Student: The target is a four-helix bundle copper-binding protein from Cytophagales.

Target sequence: METMQHNQTHADTCFACVEACERCLTACLEMGASDSKGHNMTACMKLCRDCADFCMMCGRLDARGSAFSSQFMALCADVCDACAEECEKHAAHHAHCKACADACRACAEECRKMAGTD

Starting binder sequence: MSREEELARRKEEADRSFDEFAERFRREGRPLTPEVFREFVRLFRRYFAVMREYGGPEGVREALRRMREFLS

Co-folded model of the target and the binder:
């Protein structure tokens, strides 16, 4: 019970980040490469795609009990921080970017805790 | 040395260190074990941090491209 909830809590954070990144990417694609004020969204789009891929793999490796999981979490945290930093540039004007940045920061913090304690 | 020059030197060192690891790994033909992956992650995270600081989002994407190339 507790182990399932612990794994689900970490996996929930990873998959919430995946969902937030995918929603942000989709919203950016619908706006095109620039928002209505001419802000370039290309970097945000590309990093959201990369971050979603990393968070998905991170959750999968954790659920499998993979020997690669701890080190992959460290990579995932770095990617999430980079994605969050880019999304934060757009957060005041784009709710999806705000949500993505918040989810990425939470995911990065969780990944560092799990990688550092194990 | 200026901050820009120092960062450029850190990038050159990081590039060389990652290239040397990648060449050694391929030359030796070793499987990607958890132990090898741990060494890779240690070096790559240092490289990633420098590339992010040096090139911002473009540096991050280049670092991730090289990671994918190495693991392919």
């Amino acid at each position: 019970m507790e182990t399932m909830q612990h794994n689900q809590t970490h996996a929930d954070t990873c998959f919430a980040c995946v969902e937030a990144c995918e929603r942000c990417l989709t919203a950016c694609l619908e706006m095109g490469a620039s928002d209505s004020k001419g802000h370039n969204m290309t970097a945000c789009m590309k990093l959201c795609r990369d971050c979603a891929d990393f968070c998905m793999m991170c959750g999968r490796l954790d659920a499998r009990g993979s020997a690669f999981s701890s080190q992959f979490m460290a990579l995932c945290a770095d990617v999430c921080d980079a994605c969050a930093e880019e999304c934060e540039k757009h957060a005041a004007h784009h709710a999806h970017c705000k949500a993505c940045a918040d989810a990425c920061r939470a995911c990065a913090e969780e990944c560092r805790k799990m990688a550092g304690t194990d | 040395m200026s901050r820009e020059e120092e960062l450029a030197r850190r990038k050159e060192e990081a590039d060389r260190s990652f290239d040397e690891f990648a060449e050694r790994f391929r030359r030796e033909g070793r499987p990607l074990t958890p132990e090898v992956f741990r060494e890779f992650v240690r070096l790559f995270r240092r490289y990633f941090a420098v590339m992010r600081e040096y090139g911002g989002p473009e540096g991050v994407r280049e670092a991730l491209r090289r990671m994918r190339e190495f693991l392919s």

Tutor: Every structure and binding effect here is a computer prediction, not a measurement.

Student: The first round applies p.Arg38Tyr + p.Val41Thr to the binder. What happens?

Tutor: Computed binding goes down sharply. Both positions, in binder helix 2, still touch target Gln71, and Thr41 adds a hydrogen bond to it while staying against target Leu75. Binder Arg45 now lies near target Arg112, a like charge. That repulsion, or a polar threonine beside leucine, may hurt, but the contacts hardly explain so large a loss.

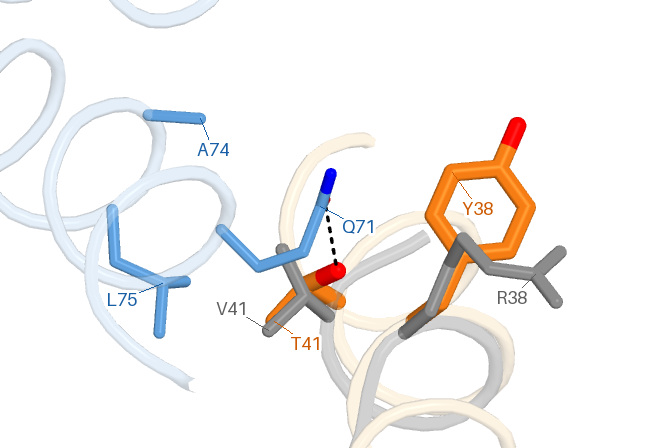
Binder mutations p.Arg38Tyr + p.Val41Thr are shown with target Gln71, Ala74 and Leu75, with old side chains gray, new ones orange and target residues blue. The close-ups each come from a single predicted structure, whose polar contacts are dashed; the text counts only contacts that most of the models share.

Student: What about p.Val41Ala + p.Met51Ala?

Tutor: Predicted binding is much weaker, and the binder has no reliable placement. Val41 rests against target Gln71 and Leu75 in the parent, and alanine would fill less of that space. Binder Met51 has no consistent target contact, though it might support the fold.

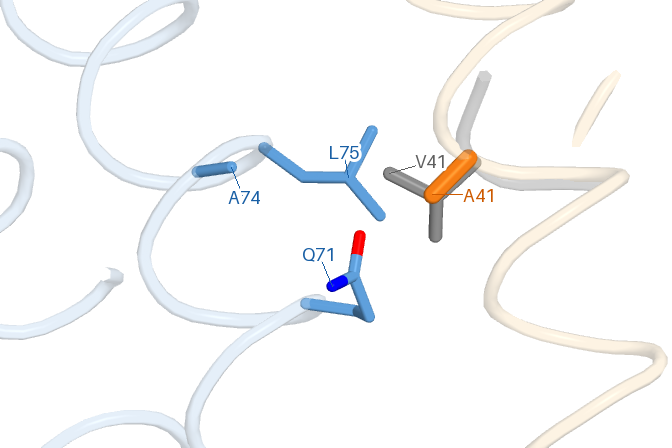
Binder p.Val41Ala is shown near target Gln71, Ala74 and Leu75.

Student: And p.Leu64Ile + p.Met67Gln, in helix 3?

Tutor: Computed binding drops a long way, leaving the docking uncertain. In the parent, Leu64 lies against target Asp50 and Phe54, and Met67 also meets Phe54. Isoleucine branches closer to the backbone and glutamine is polar, so either could spoil the nonpolar cover over that ring.

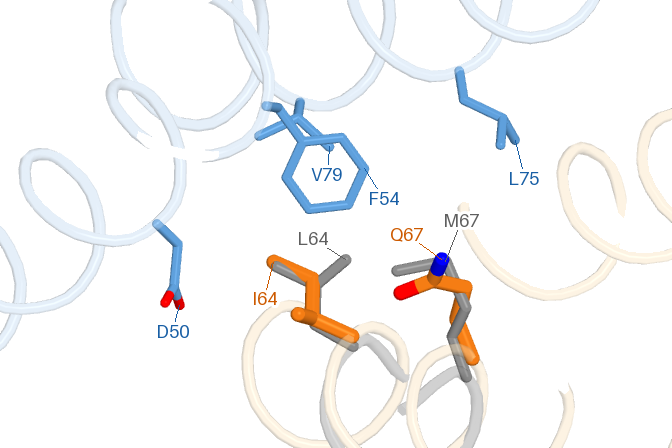
Binder p.Leu64Ile + p.Met67Gln is shown with target Asp50, Phe54, Leu75 and Val79.

Student: How does p.Val41Gly + p.Leu64Ser fare?

Tutor: It gives far weaker predicted binding, with no trustworthy arrangement of the complex. The mutations remove nonpolar bulk that faces target Gln71 and Leu75 from position 41, and Asp50 and Phe54 from position 64. Glycine also tends to destabilize helices.

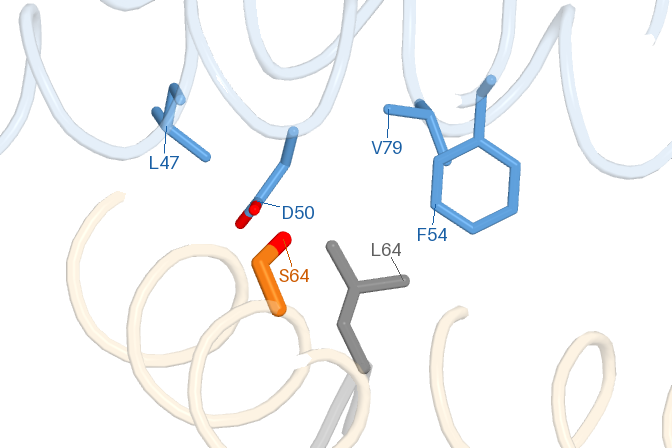
Binder p.Leu64Ser is shown near target Leu47, Asp50, Phe54 and Val79.

Student: What does p.Arg45Gln + p.Arg52Tyr do?

Tutor: Computed binding falls steeply, and the binder's position becomes unclear. These helix 2 arginines form salt bridges in the parent, Arg45 with target Asp78 and Arg52 with target Glu85. Arg52 also hydrogen bonds to the backbone of target Asp81. Neutral replacements cannot pair charges with this acidic stretch, which is a likely cause.

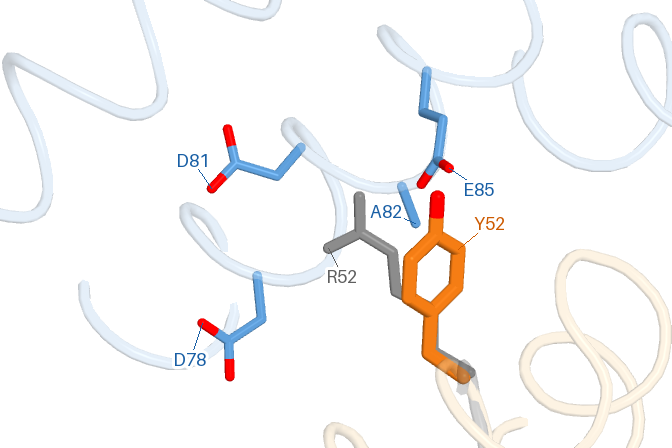
Binder p.Arg52Tyr, laid onto the parent's pose, is shown with target Asp78, Asp81, Ala82 and Glu85.

Student: Next is p.Pro34Ile + p.Arg45Glu.

Tutor: Predicted binding is far weaker, without a dependable docking. Glutamate would set a negative charge against target Asp78, plausibly turning attraction into repulsion. Pro34, early in helix 2, touches target Ala67 and Phe68 in the parent, so its replacement may contribute too.

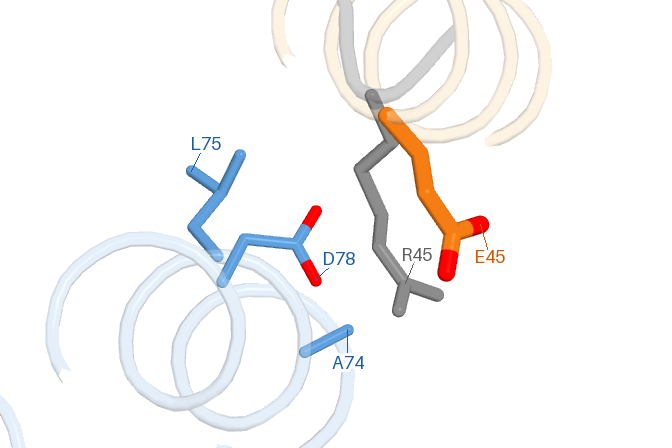
Binder p.Arg45Glu, overlaid on the parent's pose, is shown with target Ala74, Leu75 and Asp78.

Student: What comes of p.Pro57Ala + p.Arg61Leu?

Tutor: Computed binding goes up, and this becomes the parent. Arg61, in helix 3, touches target Lys46 but puts two positive charges together. Leu61 removes that pairing and nestles against target Ala43, Lys46 and Leu47. Where Pro57 rests on target Ala43, Ala57 only grazes Ala43, Leu47 and Glu86. Target Leu75 also trades contact with binder Val41 for Arg45. Leucine seems the likelier source of the gain, but the mutations are not tested separately.

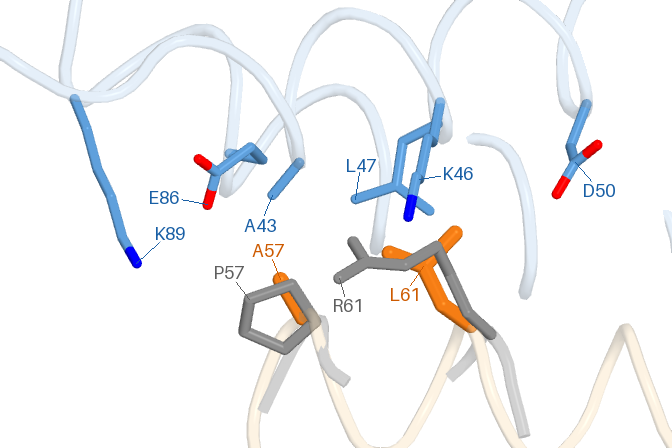
Binder p.Pro57Ala + p.Arg61Leu is shown with target Ala43, Lys46, Leu47 and Glu86.

Student: From that parent, what about p.Leu32Met + p.Leu61Lys?

Tutor: Predicted binding is much weaker. Binder loop position 32 skims target Phe68 with either side chain. Lys61, however, loses leucine's snug contacts and brings a positive charge back beside target Lys46, which probably accounts for much of the loss. Target Leu75 switches back from binder Arg45 to Val41.

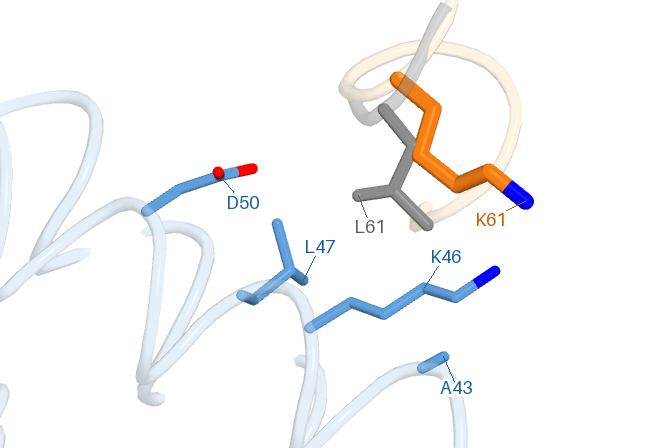
Binder p.Leu61Lys is shown near target Ala43, Lys46, Leu47 and Asp50.

Student: And p.Phe37Val + p.Arg52Asn?

Tutor: There is a large fall in computed binding. Val37, in helix 2, keeps phenylalanine's target partners, Phe68, Gln71 and Phe72, though it offers less surface. The short, neutral Asn52 gives up the salt bridge to target Glu85 and the contacts with Asp81 and Ala82. Binder Pro34 and Arg38 also slip from target Ala67 and Gln71, respectively, so both ends of the helix appear to loosen.

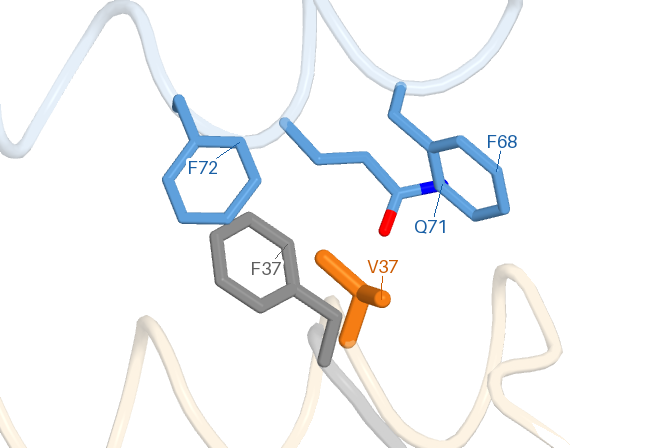
Binder p.Phe37Val is shown with target Phe68, Gln71 and Phe72.

Student: What is the result of p.Arg45Ile + p.Ala57Trp?

Tutor: Computed binding goes down heavily, and no placement is convincing. In this parent, Arg45 bridges to target Asp78, hydrogen bonds to the Ala74 backbone and leans on Ala74 and Leu75. An isoleucine side chain can supply neither polar interaction. Tryptophan might also crowd the space by target Ala43, Leu47 and Glu86.

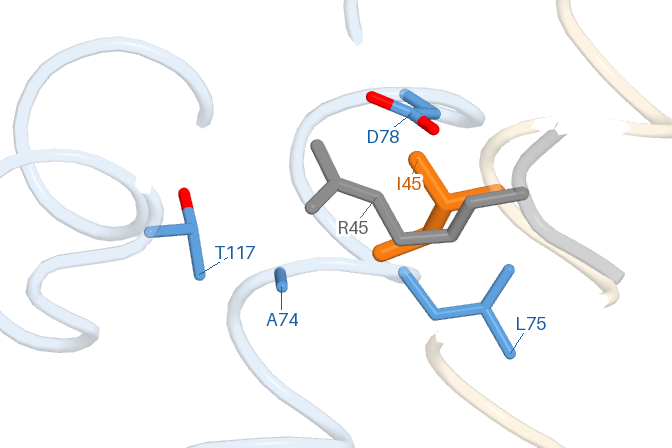
Binder p.Arg45Ile, set onto the parent's pose, is shown with target Ala74, Leu75 and Asp78.

Student: How about p.Phe37Met + p.Arg38Val?

Tutor: Predicted binding ends up far weaker. Val38 still meets target Gln71, as arginine does, but Met37 keeps only target Phe68, losing Gln71 and Phe72. Binder Pro34 loses target Ala67 too. A flexible chain may be a poor substitute for a flat ring among aromatic neighbours.

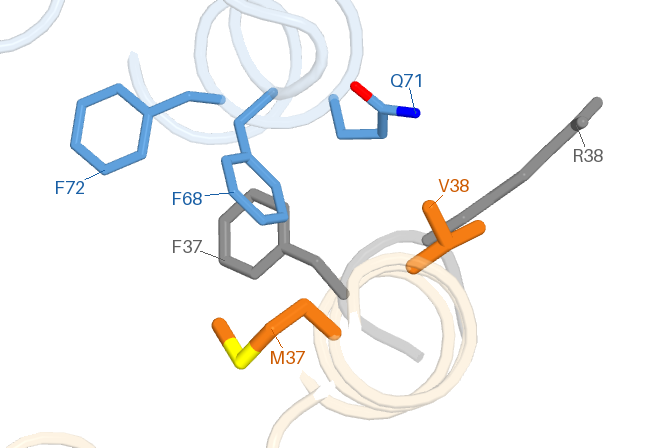
Binder p.Phe37Met + p.Arg38Val is shown with target Phe68, Gln71 and Phe72.

Student: What happens with p.Phe37Leu + p.Glu58Asp?

Tutor: Computed binding drops sharply. Leu37 reaches target Phe68 but misses Gln71 and Phe72. In helix 3, Asp58 loses glutamate's faint touch on target Ala43. That contact is marginal, so position 37 is the stronger suspect.

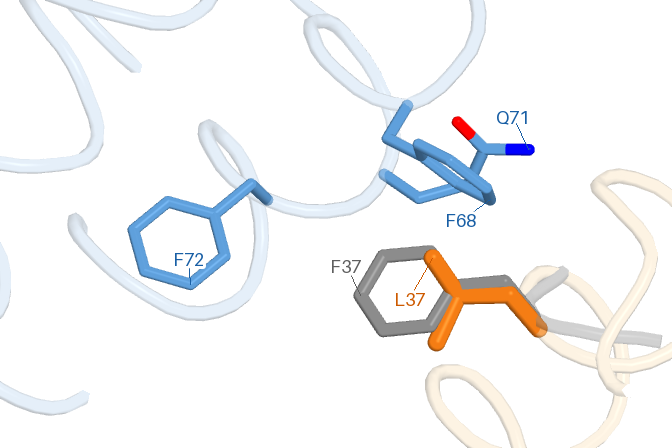
Binder p.Phe37Leu is shown beside target Phe68, Gln71 and Phe72.

Student: And with p.Pro34Val + p.Phe37Leu?

Tutor: Predicted binding is again much weaker. Leu37 once more holds only target Phe68, while Val34 keeps Phe68 but lets go of target Ala67. Two losses sharing Leu37 suggest that being hydrophobic is not enough here, although neither round isolates it.

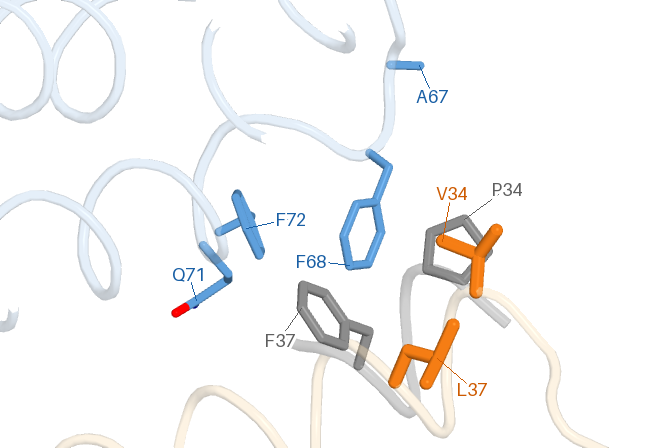
Binder p.Pro34Val + p.Phe37Leu is shown with target Ala67, Phe68, Gln71 and Phe72.

Student: What does p.Arg52His + p.Leu61His give?

Tutor: Computed binding goes down, though less steeply than in the other losses so far. His52 keeps target Ala82, loses Asp81 and replaces the Glu85 salt bridge with a hydrogen bond. His61 touches target Lys46 but not Ala43 or Leu47. Histidine is mostly uncharged at neutral pH, and it seems to do part of each job.

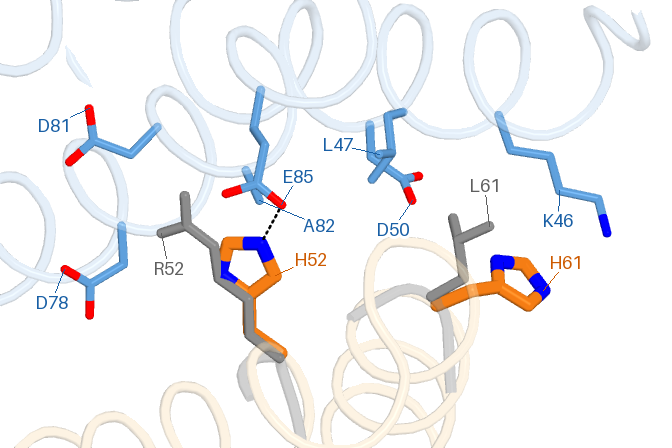
Binder p.Arg52His + p.Leu61His is shown with target Lys46, Leu47, Asp81, Ala82 and Glu85.

Student: How does p.Phe37Met + p.Val60His turn out?

Tutor: Predicted binding is weaker by a wide margin. Met37 again loses target Gln71 and Phe72. His60, in helix 3, touches target Ala82 as valine does, but binder Arg52 loses its close fit against target Asp81 and Ala82 and moves away from Arg105. The bulkier histidine may be nudging it aside.

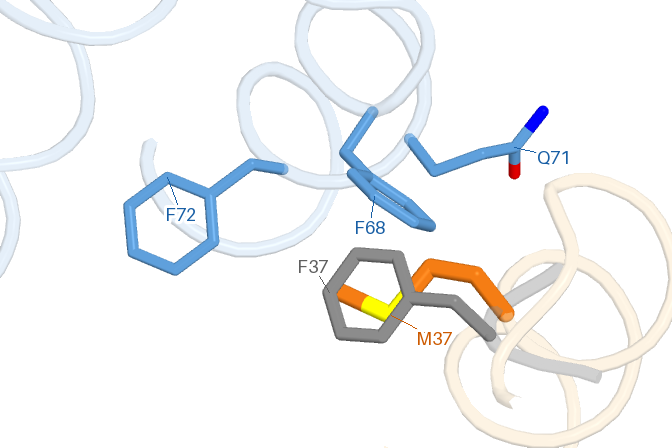
Binder p.Phe37Met is shown near target Phe68, Gln71 and Phe72.

Student: What about p.Arg52Phe + p.Leu61Arg?

Tutor: Computed binding plunges, and the docking is unresolved. Phenylalanine cannot form the salt bridge with target Glu85, while arginine would restore the like charge beside target Lys46. The starting design docks with Arg61, so that mutation alone probably does not explain the uncertain placement.

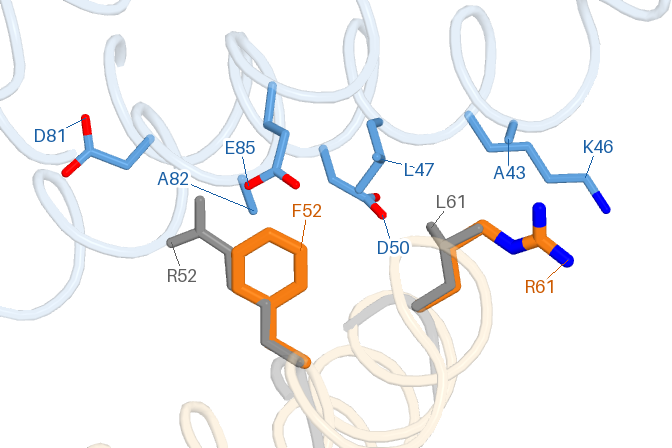
Binder p.Arg52Phe + p.Leu61Arg is shown with target Ala43, Lys46, Leu47, Asp81, Ala82 and Glu85.

Student: And p.Phe37Tyr + p.Leu61Gln?

Tutor: The pair makes predicted binding far weaker. Tyr37 retains target Phe68 and Gln71 but loses Phe72, perhaps because its hydroxyl shifts the ring. Polar Gln61 touches only target Lys46, giving up the nonpolar Ala43 and Leu47. Either change could be responsible.

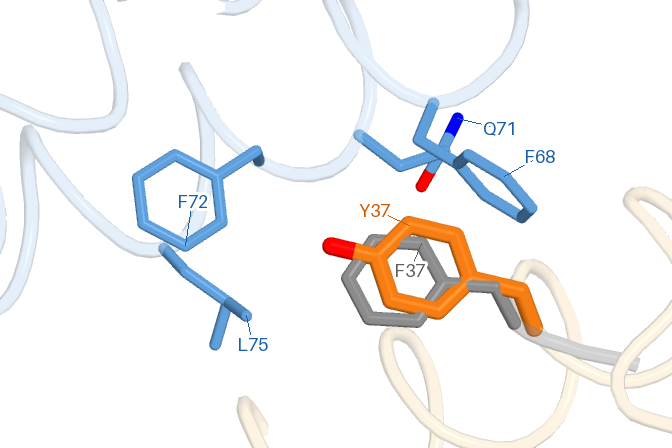
Binder p.Phe37Tyr is shown with target Phe68, Gln71, Phe72 and Leu75.

Student: What follows from p.Pro34Trp + p.Arg45Leu?

Tutor: Computed binding goes down greatly, with no credible placement. Leucine's side chain cannot reproduce the salt bridge to target Asp78 or the hydrogen bond to the Ala74 backbone. Tryptophan may also be too large for proline's spot by target Ala67 and Phe68. Every variant lacking Arg45 fails to dock reliably, though each carries a second mutation.

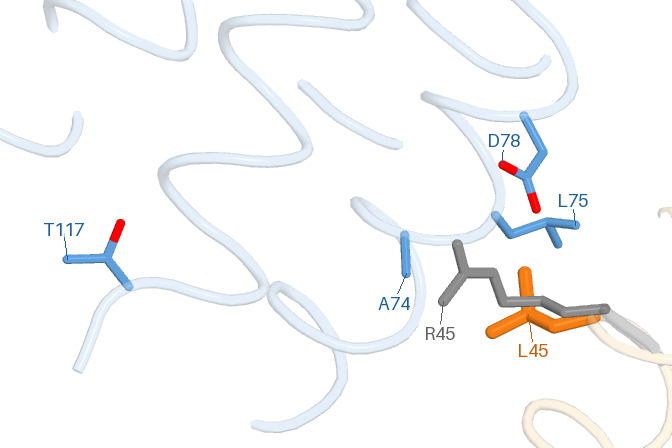
Binder p.Arg45Leu is shown near target Ala74, Leu75 and Asp78.

Student: What does p.Val60Ala + p.Met67Leu do?

Tutor: Predicted binding is stronger, and both mutations are kept. Their own contacts get lighter: Ala60 only brushes target Leu47 and Ala82, and Leu67 just reaches target Phe54. Elsewhere, binder Leu64 gains target Val79, binder Leu32 settles against target Phe68, and binder Arg52 is no longer near the like charge of target Arg105. The new side chains may let the binder seat better, but neither can be credited alone.

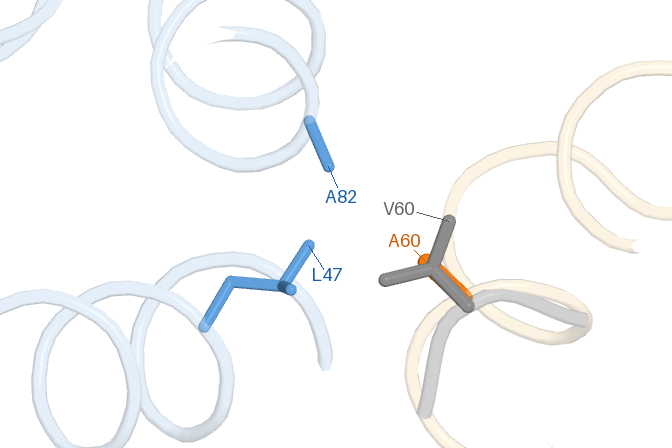
Binder p.Val60Ala is shown with target Leu47 and Ala82.

Student: Which design is best overall?

Tutor: The one carrying p.Pro57Ala + p.Val60Ala + p.Arg61Leu + p.Met67Leu, all in helix 3. Its predicted binding is far stronger than that of the starting design, and its interface is modelled with confidence.

Final sequence: MSREEELARRKEEADRSFDEFAERFRREGRPLTPEVFREFVRLFRRYFAVMREYGGAEGALEALRRLREFLS

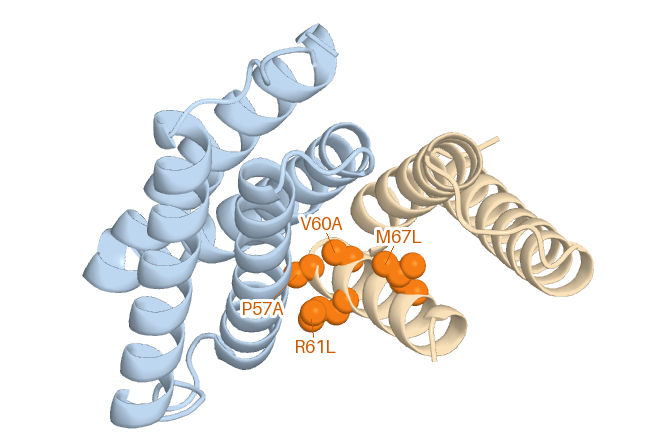
The whole final complex is shown with the target pale blue, the binder pale orange and the side chains that differ from the start as orange spheres.

Student: So what does this target want from a binder?

Tutor: The predictions favor a nonpolar core with positive charges placed against the target's acids. On binder helix 2, that means Phe37 against target Phe68, Gln71 and Phe72, flanked by binder Pro34 and Val41. Arg45 and Arg52 supply long, charged side chains for target Asp78 and Glu85. Binder Phe44 meets target Leu75, and Phe48 covers Asp78, Val79 and Ala82, though neither phenylalanine is varied.

On helix 3, they favor leucine at 61 against target Ala43, Lys46 and Leu47, and leucine at 64 against Asp50, Phe54 and Val79. The best design also has small alanines at 57 and 60, leucine at 67, and an unchanged Arg68 bridging to target Asp50.

They disfavor positive or polar side chains at binder position 61, losing the positive charge at 45 or 52, replacing Phe37, shrinking 41 or 64, and adding bulk at 57 or 60. Because the mutations come in pairs, each preference is an inference, and the best supported are those that recur, at 37, 45, 52 and 61.